# Antibody Fv design against Rim1

The target is the SSB domain of mitochondrial single-stranded DNA-binding protein Rim1 from Schizosaccharomyces pombe.

Target sequence (residues cited without a prefix): IQRLTLTGNLTKDVERLQSQKGNEYMRYTVASNNGKDVAPTFHSVYVFDSYNFDRLQTILRKGTRVYVEADAVWRSVPAGNEGSQAKMSLRHVSADVLFYP

Starting Fv (H: for heavy, L: for light, each chain numbered sequentially): VH: EVQLLESGGGLVQPGGSLRLSCAASGFTFSSYRMSWVRQAPGKGLEWVSSIYRPGRFTYYADSVKGRFTISRDNSKNTLYLQMNSLRAEDTAVYYCARTGTLSDPSAGAMDVWGQGTTVTVSS VL: QAVLTQPASLSASPGASASLTCTLRSGINVASYAIYWYQQKPGSPPQYLLRYFSDSHKQQGSGVPSRFSGSKDASANAGILLISGLQSEDEADYYCMILYGTASVFGGGTKLTVL

Predicted starting complex, target first:
């Protein structure tokens, strides 16, 4: 298990989503600043613990600056017709808000 | 039993310095954001400063920026406030408070407060 | 301009209800913020009462009686603390708070007298 920490700003309000089986989860995207004149890195962070959903919905909105701890989960995804490639997904473990817009 | 206990208050002349401490017990101190809140005699509550779990994220009210420094020692379960260049307006009871993170049901609330320590700045 | 405004005092009779308001400054919409409430009795530190964002997103502090509840009045741009079935021990100072920018911003407080 790989644990990552990152800081950045939400690009939009946290989203409530459903899997194909109808299970609810959440996603938020964090833009991490890589310095002057460098494109930001965008991280999609997924929340599966429904205990947290209501709390996160009220706080994680566009422009919120966060400190996030997440587990990095690697999975194979199709790479067109030529097989698969590894893609990293981030699973929310904890967060703090550094700035409330 | 969750407890916070402030110490280090006292009488100091304008321009002087004091260091406040807040001893924490009964919870995992390193997992919480901590704050200082002050209350001047007969007045309301004023947030002073907050420090996050990593310790390098610190924030201050404009009235104290550049004069006060918040810090924590997670190995000693202790929160600190170094107060320099003290002014009469800094006279207050200083409370430490535990602030819930997004992982807590009380997220954002100051859900535990200490008894406070009194700072008096006068000549 | 103060971010949060509370009336300085309020009086109510035992057994009645008291409605304490916390008005946000123009340009800061109450719909976007959770309102935190604290009670402070003379000689004591504040105690957390509750947080109210909406009826589906609220949290009662540990040990806080259900006669304390939160709401919002959108037309007044205000958070509201309702105390029903007033008891003499409810006589205290009450503070609202919001999290705004990097700060925890308190209102000026309301002294509730039960007579």
């Amino acid at each position: 298990i790989q644990r990552l920490t990152l800081t950045g700003n939400l690009t939009k309000d946290v989203e409530r989503l459903q899997s194909q089986k109808g299970n609810e989860y959440m996603r938020y995207t964090v833009a991490s600043n890589n310095g002057k004149d460098v494109a930001p890195t965008f991280h999609s962070v997924y929340v599966f613990d429904s205990y947290n959903f209501d709390r996160l919905q009220t706080i994680l909105r566009k422009g919120t600056r966060v400190y996030v701890e997440a587990d990095a989960v690697w999975r194979s995804v199709p790479a067109g017709n030529e097989g698969s490639q590894a893609k990293m997904s981030l699973r929310h473990v904890s967060a703090d808000v550094l700035f409330y817009p | 039993e969750v407890q916070l206990l402030e110490s280090g208050g006292g009488l100091v002349q304008p321009g002087g310095s004091l260091r406040l401490s807040c001893a924490a017990s009964g919870f995992t101190f390193s997992s919480y954001r901590m704050s200082w809140v002050r209350q001047a005699p007969g007045k309301g509550l004023e947030w002073v400063s907050s420090i996050y779990r990593p310790g390098r994220f610190t924030y201050y009210a404009d009235s104290v920026k550049g004069r006060f420094t918040i810090s924590r020692d997670n190995s000693k379960n202790t929160l600190y406030l170094q107060m320099n260049s003290l002014r009469a307006e800094d006279t207050a009871v200083y409370y430490c408070a535990r602030t819930g993170t997004l992982s807590d049901p009380s997220a954002g609330a100051m859900d535990v407060w200490g008894q406070g320590t009194t700072v008096t700045v006068s000549s | 301009q103060a971010v949060l405004t509370q009336p300085a005092s309020l009086s109510a009779s035992p057994g009645a209800s008291a409605s304490l308001t916390c008005t946000l400054r123009s340009g800061i919409n109450v719909a976007s913020y959770a309102i935190y409430w604290y009670q402070q009795k003379p000689g004591s530190p504040p105690q957390y009462l509750l947080r109210y964002f909406s009826d589906s997103h609220k949290q009662q502090g540990s040990g806080v009686p259900s006669r304390f509840s939160g709401s919002k009045d959108a037309s007044a741009n205000a958070g509201i603390l309702l105390i029903s079935g007033l008891q003499s021990e409810d006589e205290a100072d009450y503070y609202c708070m919001i999290l705004y920018g990097t700060a925890s911003v308190f209102g000026g407080g309301t002294k509730l007298t039960v007579l």

All structures here are computed, so every effect on binding is a prediction rather than a measurement.

## 1. H:T101H + H:S103L

The mutant H:T101H + H:S103L scores below the starting design, which remains the incumbent. Originally, H:T101 only grazes A95 and D96, and H:S103 grazes R55, V93 and S94. The mutant cannot be placed reliably on the target, so its contacts offer no explanation.

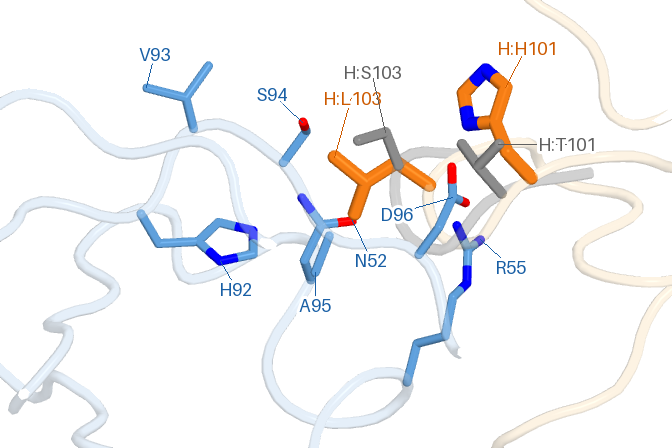
H:T101H + H:S103L near R55 and V93 to D96, with old side chains in gray, new ones in orange and target residues in blue. Each close-up shows one of several predicted models, with close polar atoms joined by dashes; the text follows the consensus of the predictions, so the two can differ.

## 2. L:G101W

Computed binding goes down sharply with L:G101W. The glycine makes a backbone-to-backbone hydrogen bond with target Y100, whereas the mutant has no dependable pose. The indole may be too bulky for this close approach of the backbones.

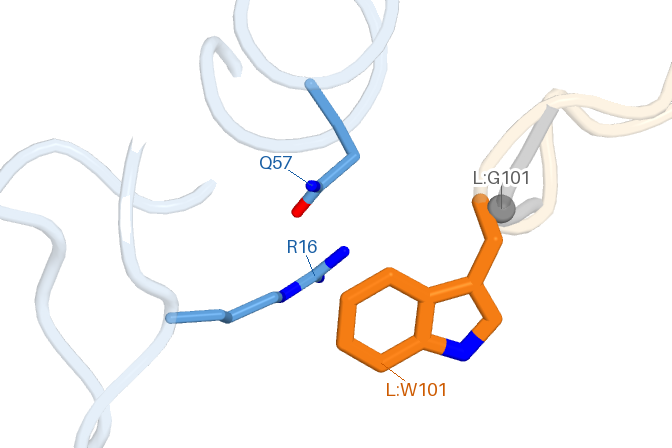
L:G101W with R16 and Q57, the old binder overlaid on the new pose.

## 3. H:L102M

H:L102M is expected to hurt. The CDR-H3 leucine sits against L56, I59, A95 and V97 while its backbone hydrogen-bonds to R55. Methionine is also hydrophobic, yet leaves the pose uncertain, which suggests that hydrophobicity alone is not enough here.

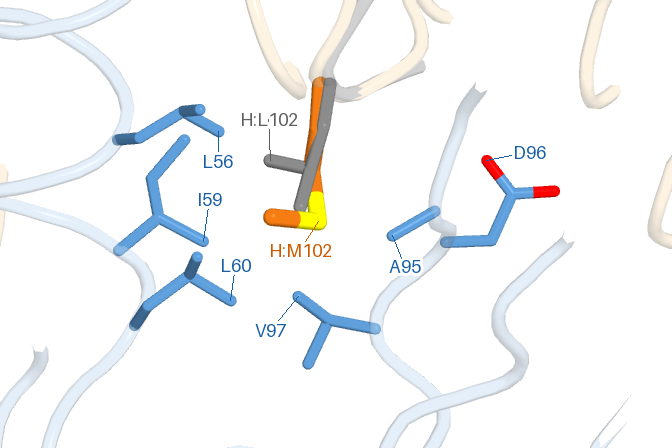
H:L102M with L56, I59, A95 and V97.

## 4. H:G108Q + L:A34P + L:L99N

H:G108Q + L:A34P + L:L99N far outperforms the starting design in silico and becomes the incumbent. Where glycine had no lasting contact, H:Q108 hydrogen-bonds to target Y100. L:N99 lies against that tyrosine as the leucine did, L:P34 newly brushes T58 and I59, and H:R53 gains a salt bridge with E69. Amides plausibly suit the partly polar tyrosine, but no single mutation can take the credit.

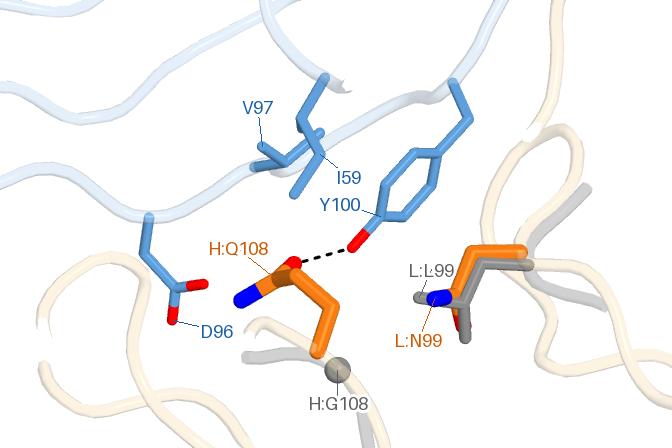
H:G108Q + L:L99N with I59, D96, V97 and Y100 of the target.

## 5. H:G55A

H:G55A scores slightly above the incumbent and is carried forward. Neither residue keeps a contact with the target, but H:F57 picks up packing against T7 and H:Q108 a hydrogen bond to D96. The effect is probably indirect, perhaps through a less flexible CDR-H2.

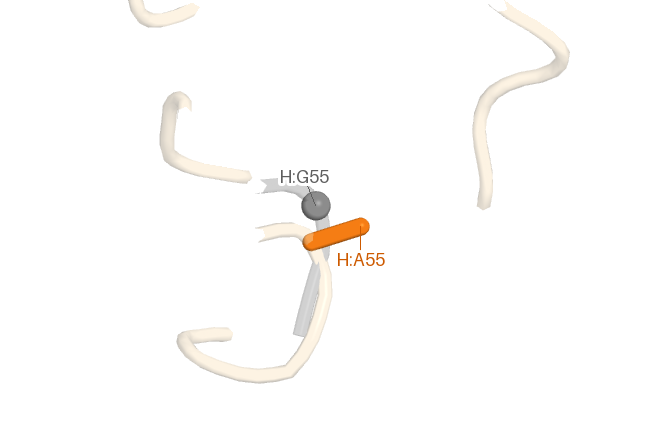
H:G55A, with no target residue near enough to draw.

## 6. L:Y100L

L:Y100L leaves computed binding essentially unchanged and is not kept. Both side chains only skim target Y100 and P101, so the binder's ring seems to contribute little. L:T102 loses its contact with F99 at no evident cost.

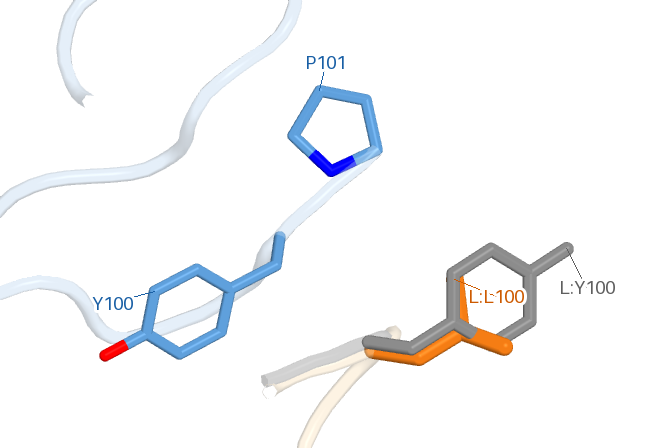
L:Y100L beside target Y100 and P101.

## 7. H:P105S + L:Y100L

H:P105S + L:Y100L slightly underperforms the incumbent in silico. Both positions stay peripheral, with H:S105 grazing Y51 and R55 as proline did. Packing is lost between H:R53 and Y67, H:Q108 and I59, and L:T102 and F99. Since L:Y100L alone is neutral, the small cost may come from loosening CDR-H3 by removing its proline.

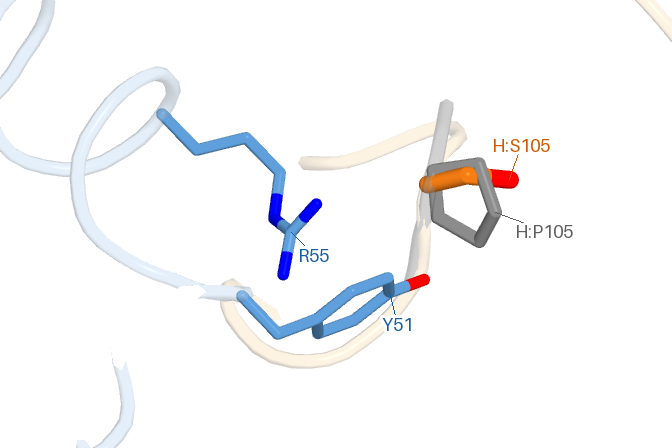
H:P105S beside Y51 and R55.

## 8. H:P105S + L:S32I + L:T102I

H:P105S + L:S32I + L:T102I scores about level with the incumbent, which stays. L:I32 turns a glancing contact with R61 into packing and a hydrogen bond from its own backbone. L:I102 rests on F99 as threonine did, H:S105 remains marginal, and H:F57 trades T7 for Y67. The changes may each be minor, or they may cancel.

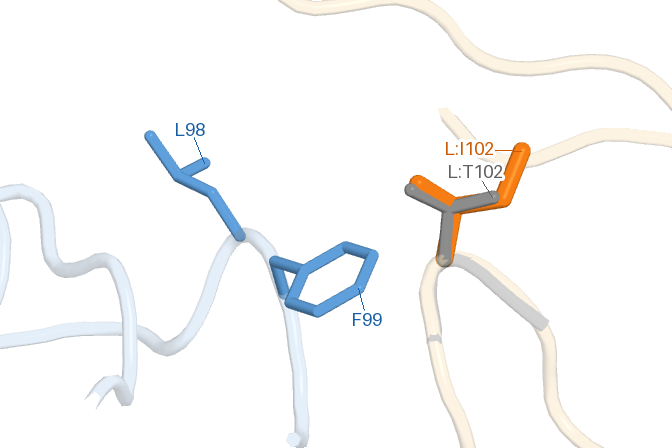
L:T102I beside L98 and F99.

## 9. H:L102Q

H:L102Q is expected to make little difference and is not adopted. The pose shifts: glutamine leaves L56 and I59 to lie against Y67, S94, A95 and D96, hydrogen-bonding to S94 and the backbones of Y67 and A95. H:D104 gains a salt bridge with R55. New polar contacts seem to offset the lost hydrophobic ones, so a level outcome can conceal a different interface.

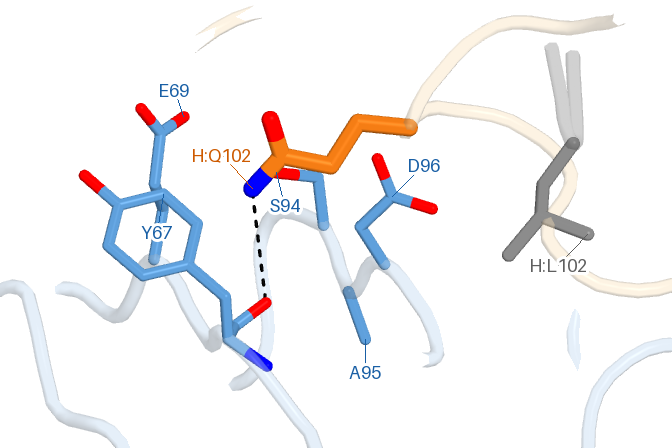
H:L102Q with Y67, E69 and S94 to D96, the old binder overlaid on the new pose.

## 10. L:G101N

Computed binding holds steady with L:G101N, and glycine is retained. Asparagine preserves the backbone hydrogen bond with target Y100 and adds packing against F99, while L:T102 loses its own F99 contact and some heavy-chain packing also goes. There appears to be room for a modest polar side chain.

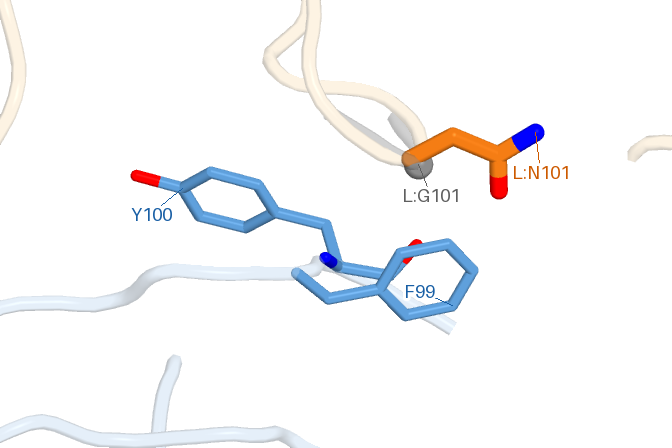
L:G101N beside target F99 and Y100.

## 11. H:R33N + H:S103I

H:R33N + H:S103I is expected to be a much weaker binder. H:R33 forms a salt bridge with D96 and hydrogen-bonds to target Y100 and the V97 backbone; the shorter, neutral asparagine only hydrogen-bonds to D96. H:I103 meets S94, and H:R53 switches from E69 to D96. Losing arginine's charge and reach is a likely cause, though it is not isolated.

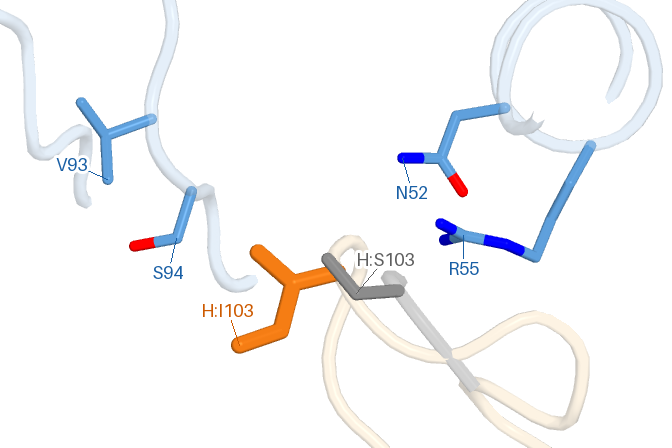
H:S103I with N52, R55, V93 and S94.

## 12. L:S32I + L:T102I

Computed binding goes up with L:S32I + L:T102I, making this the new incumbent. L:I32 leans on R61, which serine hardly reached, L:I102 maintains the F99 contact, and H:F57 gains Y67. Isoleucines plausibly suit arginine's aliphatic stem and the phenyl ring. Mutant 8 differs only by H:P105S, so that mutation appears to have masked the pair's benefit.

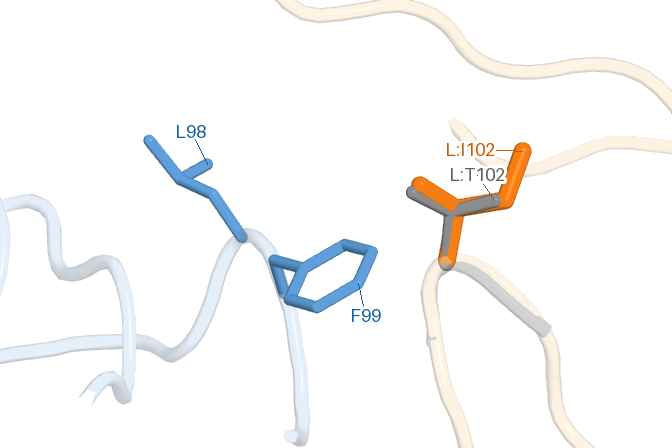
L:T102I with L98 and F99.

## 13. L:Y33W

L:Y33W scores far below the incumbent. Tyrosine hydrogen-bonds to the P101 backbone, whereas tryptophan simply lies against target Y100 and P101. The salt bridges from H:R33 to D96 and H:R53 to E69 disappear, although others form. Replacing the phenol with a larger ring seems to unsettle even the heavy-chain side of the interface.

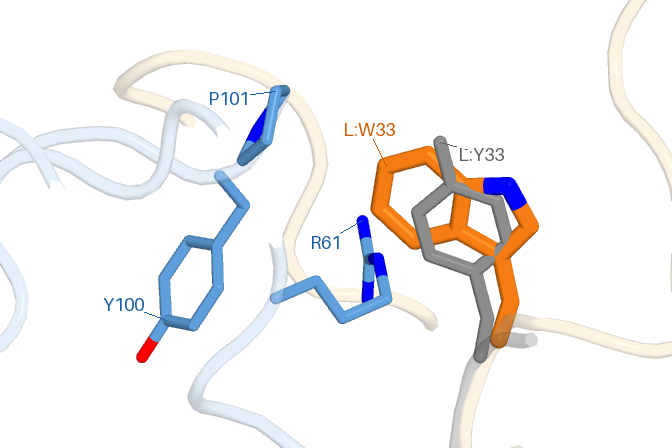
L:Y33W with target R61, Y100 and P101.

## 14. H:Y52F + L:N99Q + L:G101I

H:Y52F + L:N99Q + L:G101I is expected to hurt substantially. Lacking the hydroxyl, H:F52 still touches D96 and L98 but neither hydrogen-bonds nor packs with V97. L:Q99 and L:I101 preserve their contacts with target Y100, and the latter adds F99. H:L102 and H:S103 lose their backbone bonds to R55. The missing hydroxyl and crowding by the branched L:I101 are both possible causes.

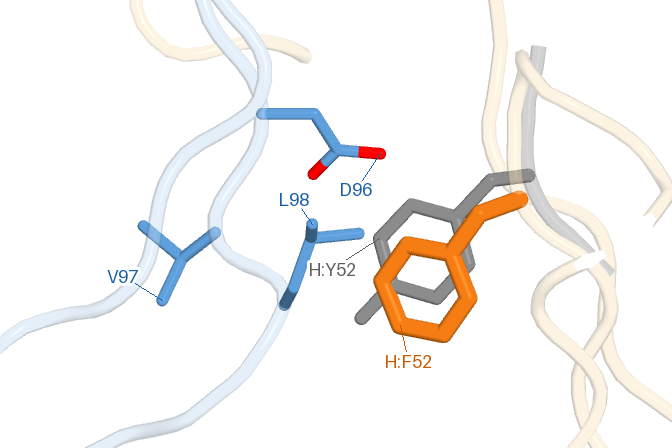
H:Y52F beside D96, V97 and L98.

## 15. H:P54F

With H:P54F, computed binding goes down steeply. Proline fits against Y67, while the mutant yields no trustworthy pose. A compact residue that constrains CDR-H2 may be needed, but there are no new contacts to confirm this.

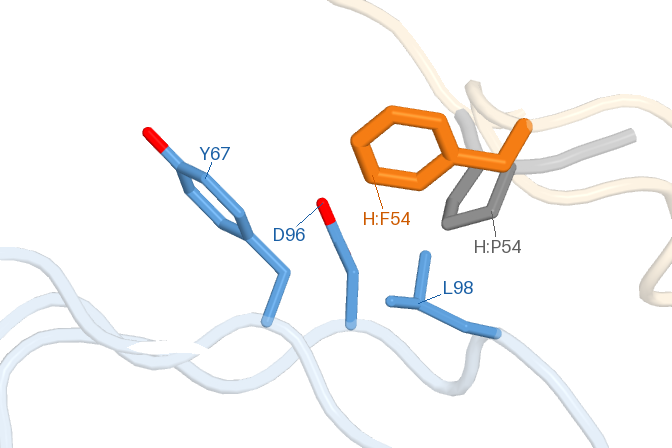
H:P54F with Y67, D96 and L98, the old binder overlaid on the new pose.

## 16. H:Y52H + H:F57Y

H:Y52H + H:F57Y roughly matches the incumbent in silico and is not kept. Histidine retains the hydrogen bond to the V97 backbone and also bonds to D96. H:Y57 stays on L98, exchanging packing against T7 and Y67 for a hydrogen bond to T7. Alongside mutant 14, this hints that a hydrogen bond to V97 matters more than which ring supplies it.

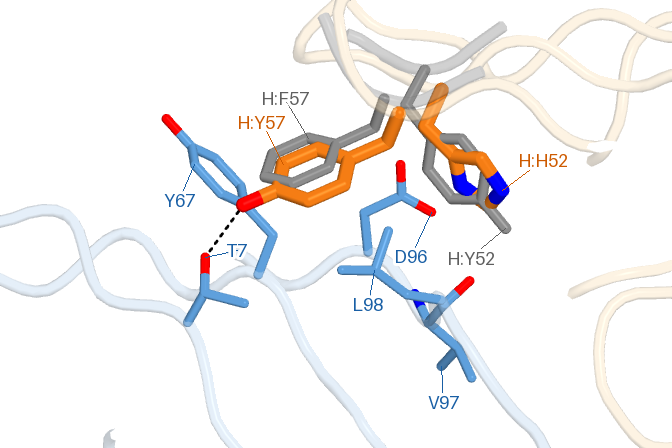
H:Y52H + H:F57Y with T7, Y67 and D96 to L98.

## 17. H:R33F + H:D104E + H:P105Y

H:R33F + H:D104E + H:P105Y underperforms by a wide margin in silico. H:F33 touches D96 but cannot replace arginine's salt bridge or its hydrogen bond to target Y100. H:E104 loses the backbone bond to R55, H:Y105 meets S94, and in the shifted pose H:Y52 lets go of V97. Lost polar anchors probably contribute, though the mutations cannot be separated.

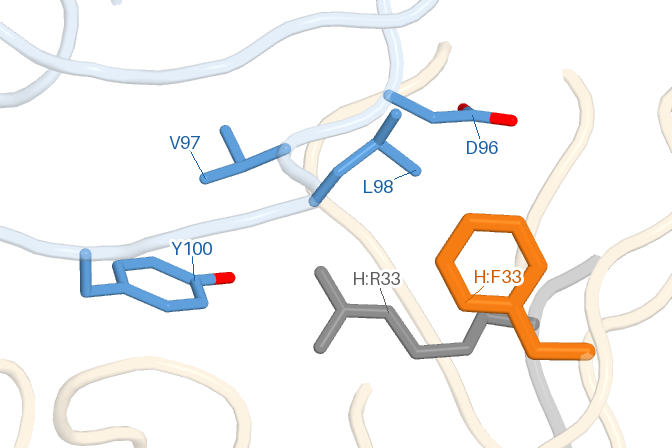
H:R33F with target D96, V97, L98 and Y100.

## 18. L:Y33V + L:G101V

L:Y33V + L:G101V is expected to be a far weaker binder. L:V33 gives up the hydrogen bond to the P101 backbone and holds no other contact. L:V101 keeps the backbone bond with target Y100 and touches F99, while H:Y52 and H:F57 lose some packing. As in mutant 13, removing L:Y33 is a plausible cause, though branching at L:V101 may contribute.

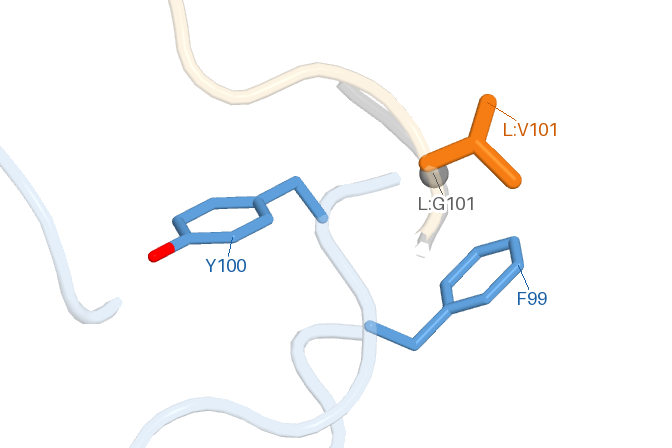
L:G101V beside target F99 and Y100.

## 19. H:F57L + H:L102F + L:G101Y

H:F57L + H:L102F + L:G101Y scores far below the incumbent. It removes the ring lying on T7, Y67 and L98, enlarges the residue facing L56, I59 and A95, and adds bulk beside target Y100. The pose is too uncertain to interpret, although L:G101Y resembles the unfavorable L:G101W.

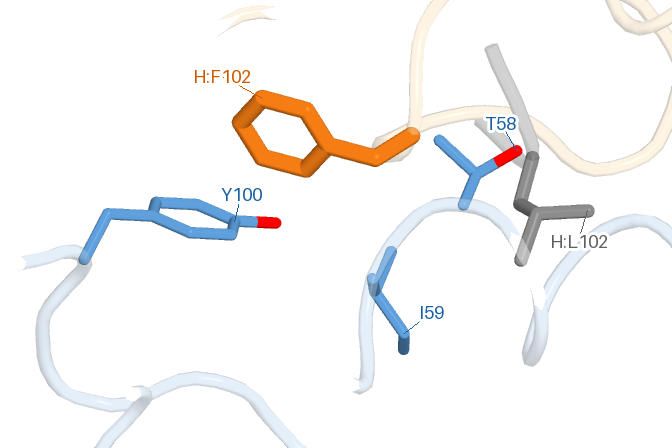
H:L102F with target T58, I59 and Y100, the old binder overlaid on the new pose.

## Final design

The best design is mutant 12, which carries H:G55A + H:G108Q + L:S32I + L:A34P + L:L99N + L:T102I. It scores far above the starting design, and its interface is predicted with confidence.

Final sequence: VH: EVQLLESGGGLVQPGGSLRLSCAASGFTFSSYRMSWVRQAPGKGLEWVSSIYRPARFTYYADSVKGRFTISRDNSKNTLYLQMNSLRAEDTAVYYCARTGTLSDPSAQAMDVWGQGTTVTVSS VL: QAVLTQPASLSASPGASASLTCTLRSGINVAIYPIYWYQQKPGSPPQYLLRYFSDSHKQQGSGVPSRFSGSKDASANAGILLISGLQSEDEADYYCMINYGIASVFGGGTKLTVL

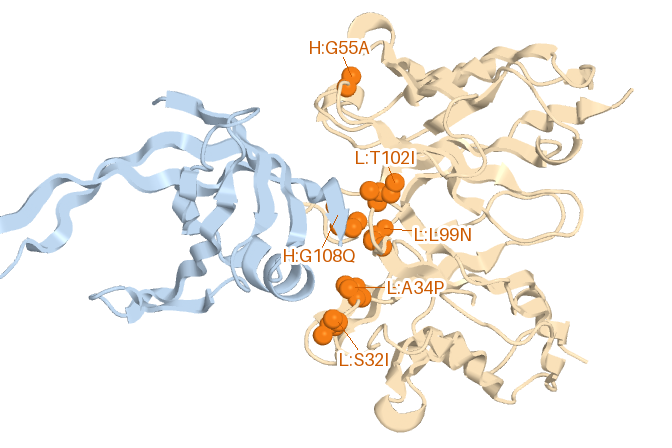
The final complex, with the target in pale blue, the binder in pale orange and side chains that differ from the start as orange spheres.

## What this target wants from a binder

Along the target's D96 to P101 stretch, the predictions favor well-placed polar groups. These are a long, positive side chain at H:R33 for D96, a hydrogen-bonding ring at H:Y52 for the V97 backbone, and tyrosine at L:Y33 for the P101 backbone. Target Y100 is met by the L:G101 backbone and by the amides H:Q108 and L:N99, which are favored as a set with L:P34.

Around these, the models favor closely fitting nonpolar residues: compact H:P54 on Y67, aromatic H:F57 across T7, Y67 and L98, and the pair L:I32 and L:I102 on R61 and F99. On the helical side, H:L102 covers L56 and I59, the CDR-H3 backbone holds R55, and L:F53 and L:H57 rest on T58. Glutamine can replace H:L102, but with a shifted pose and no gain.

The predictions argue against large aromatics at H:P54 or L:G101, tryptophan at L:Y33, methionine at H:L102 and, more mildly, serine at H:P105. Every mutant that replaces H:R33 or L:Y33 fares far worse in silico, even when it adds new packing.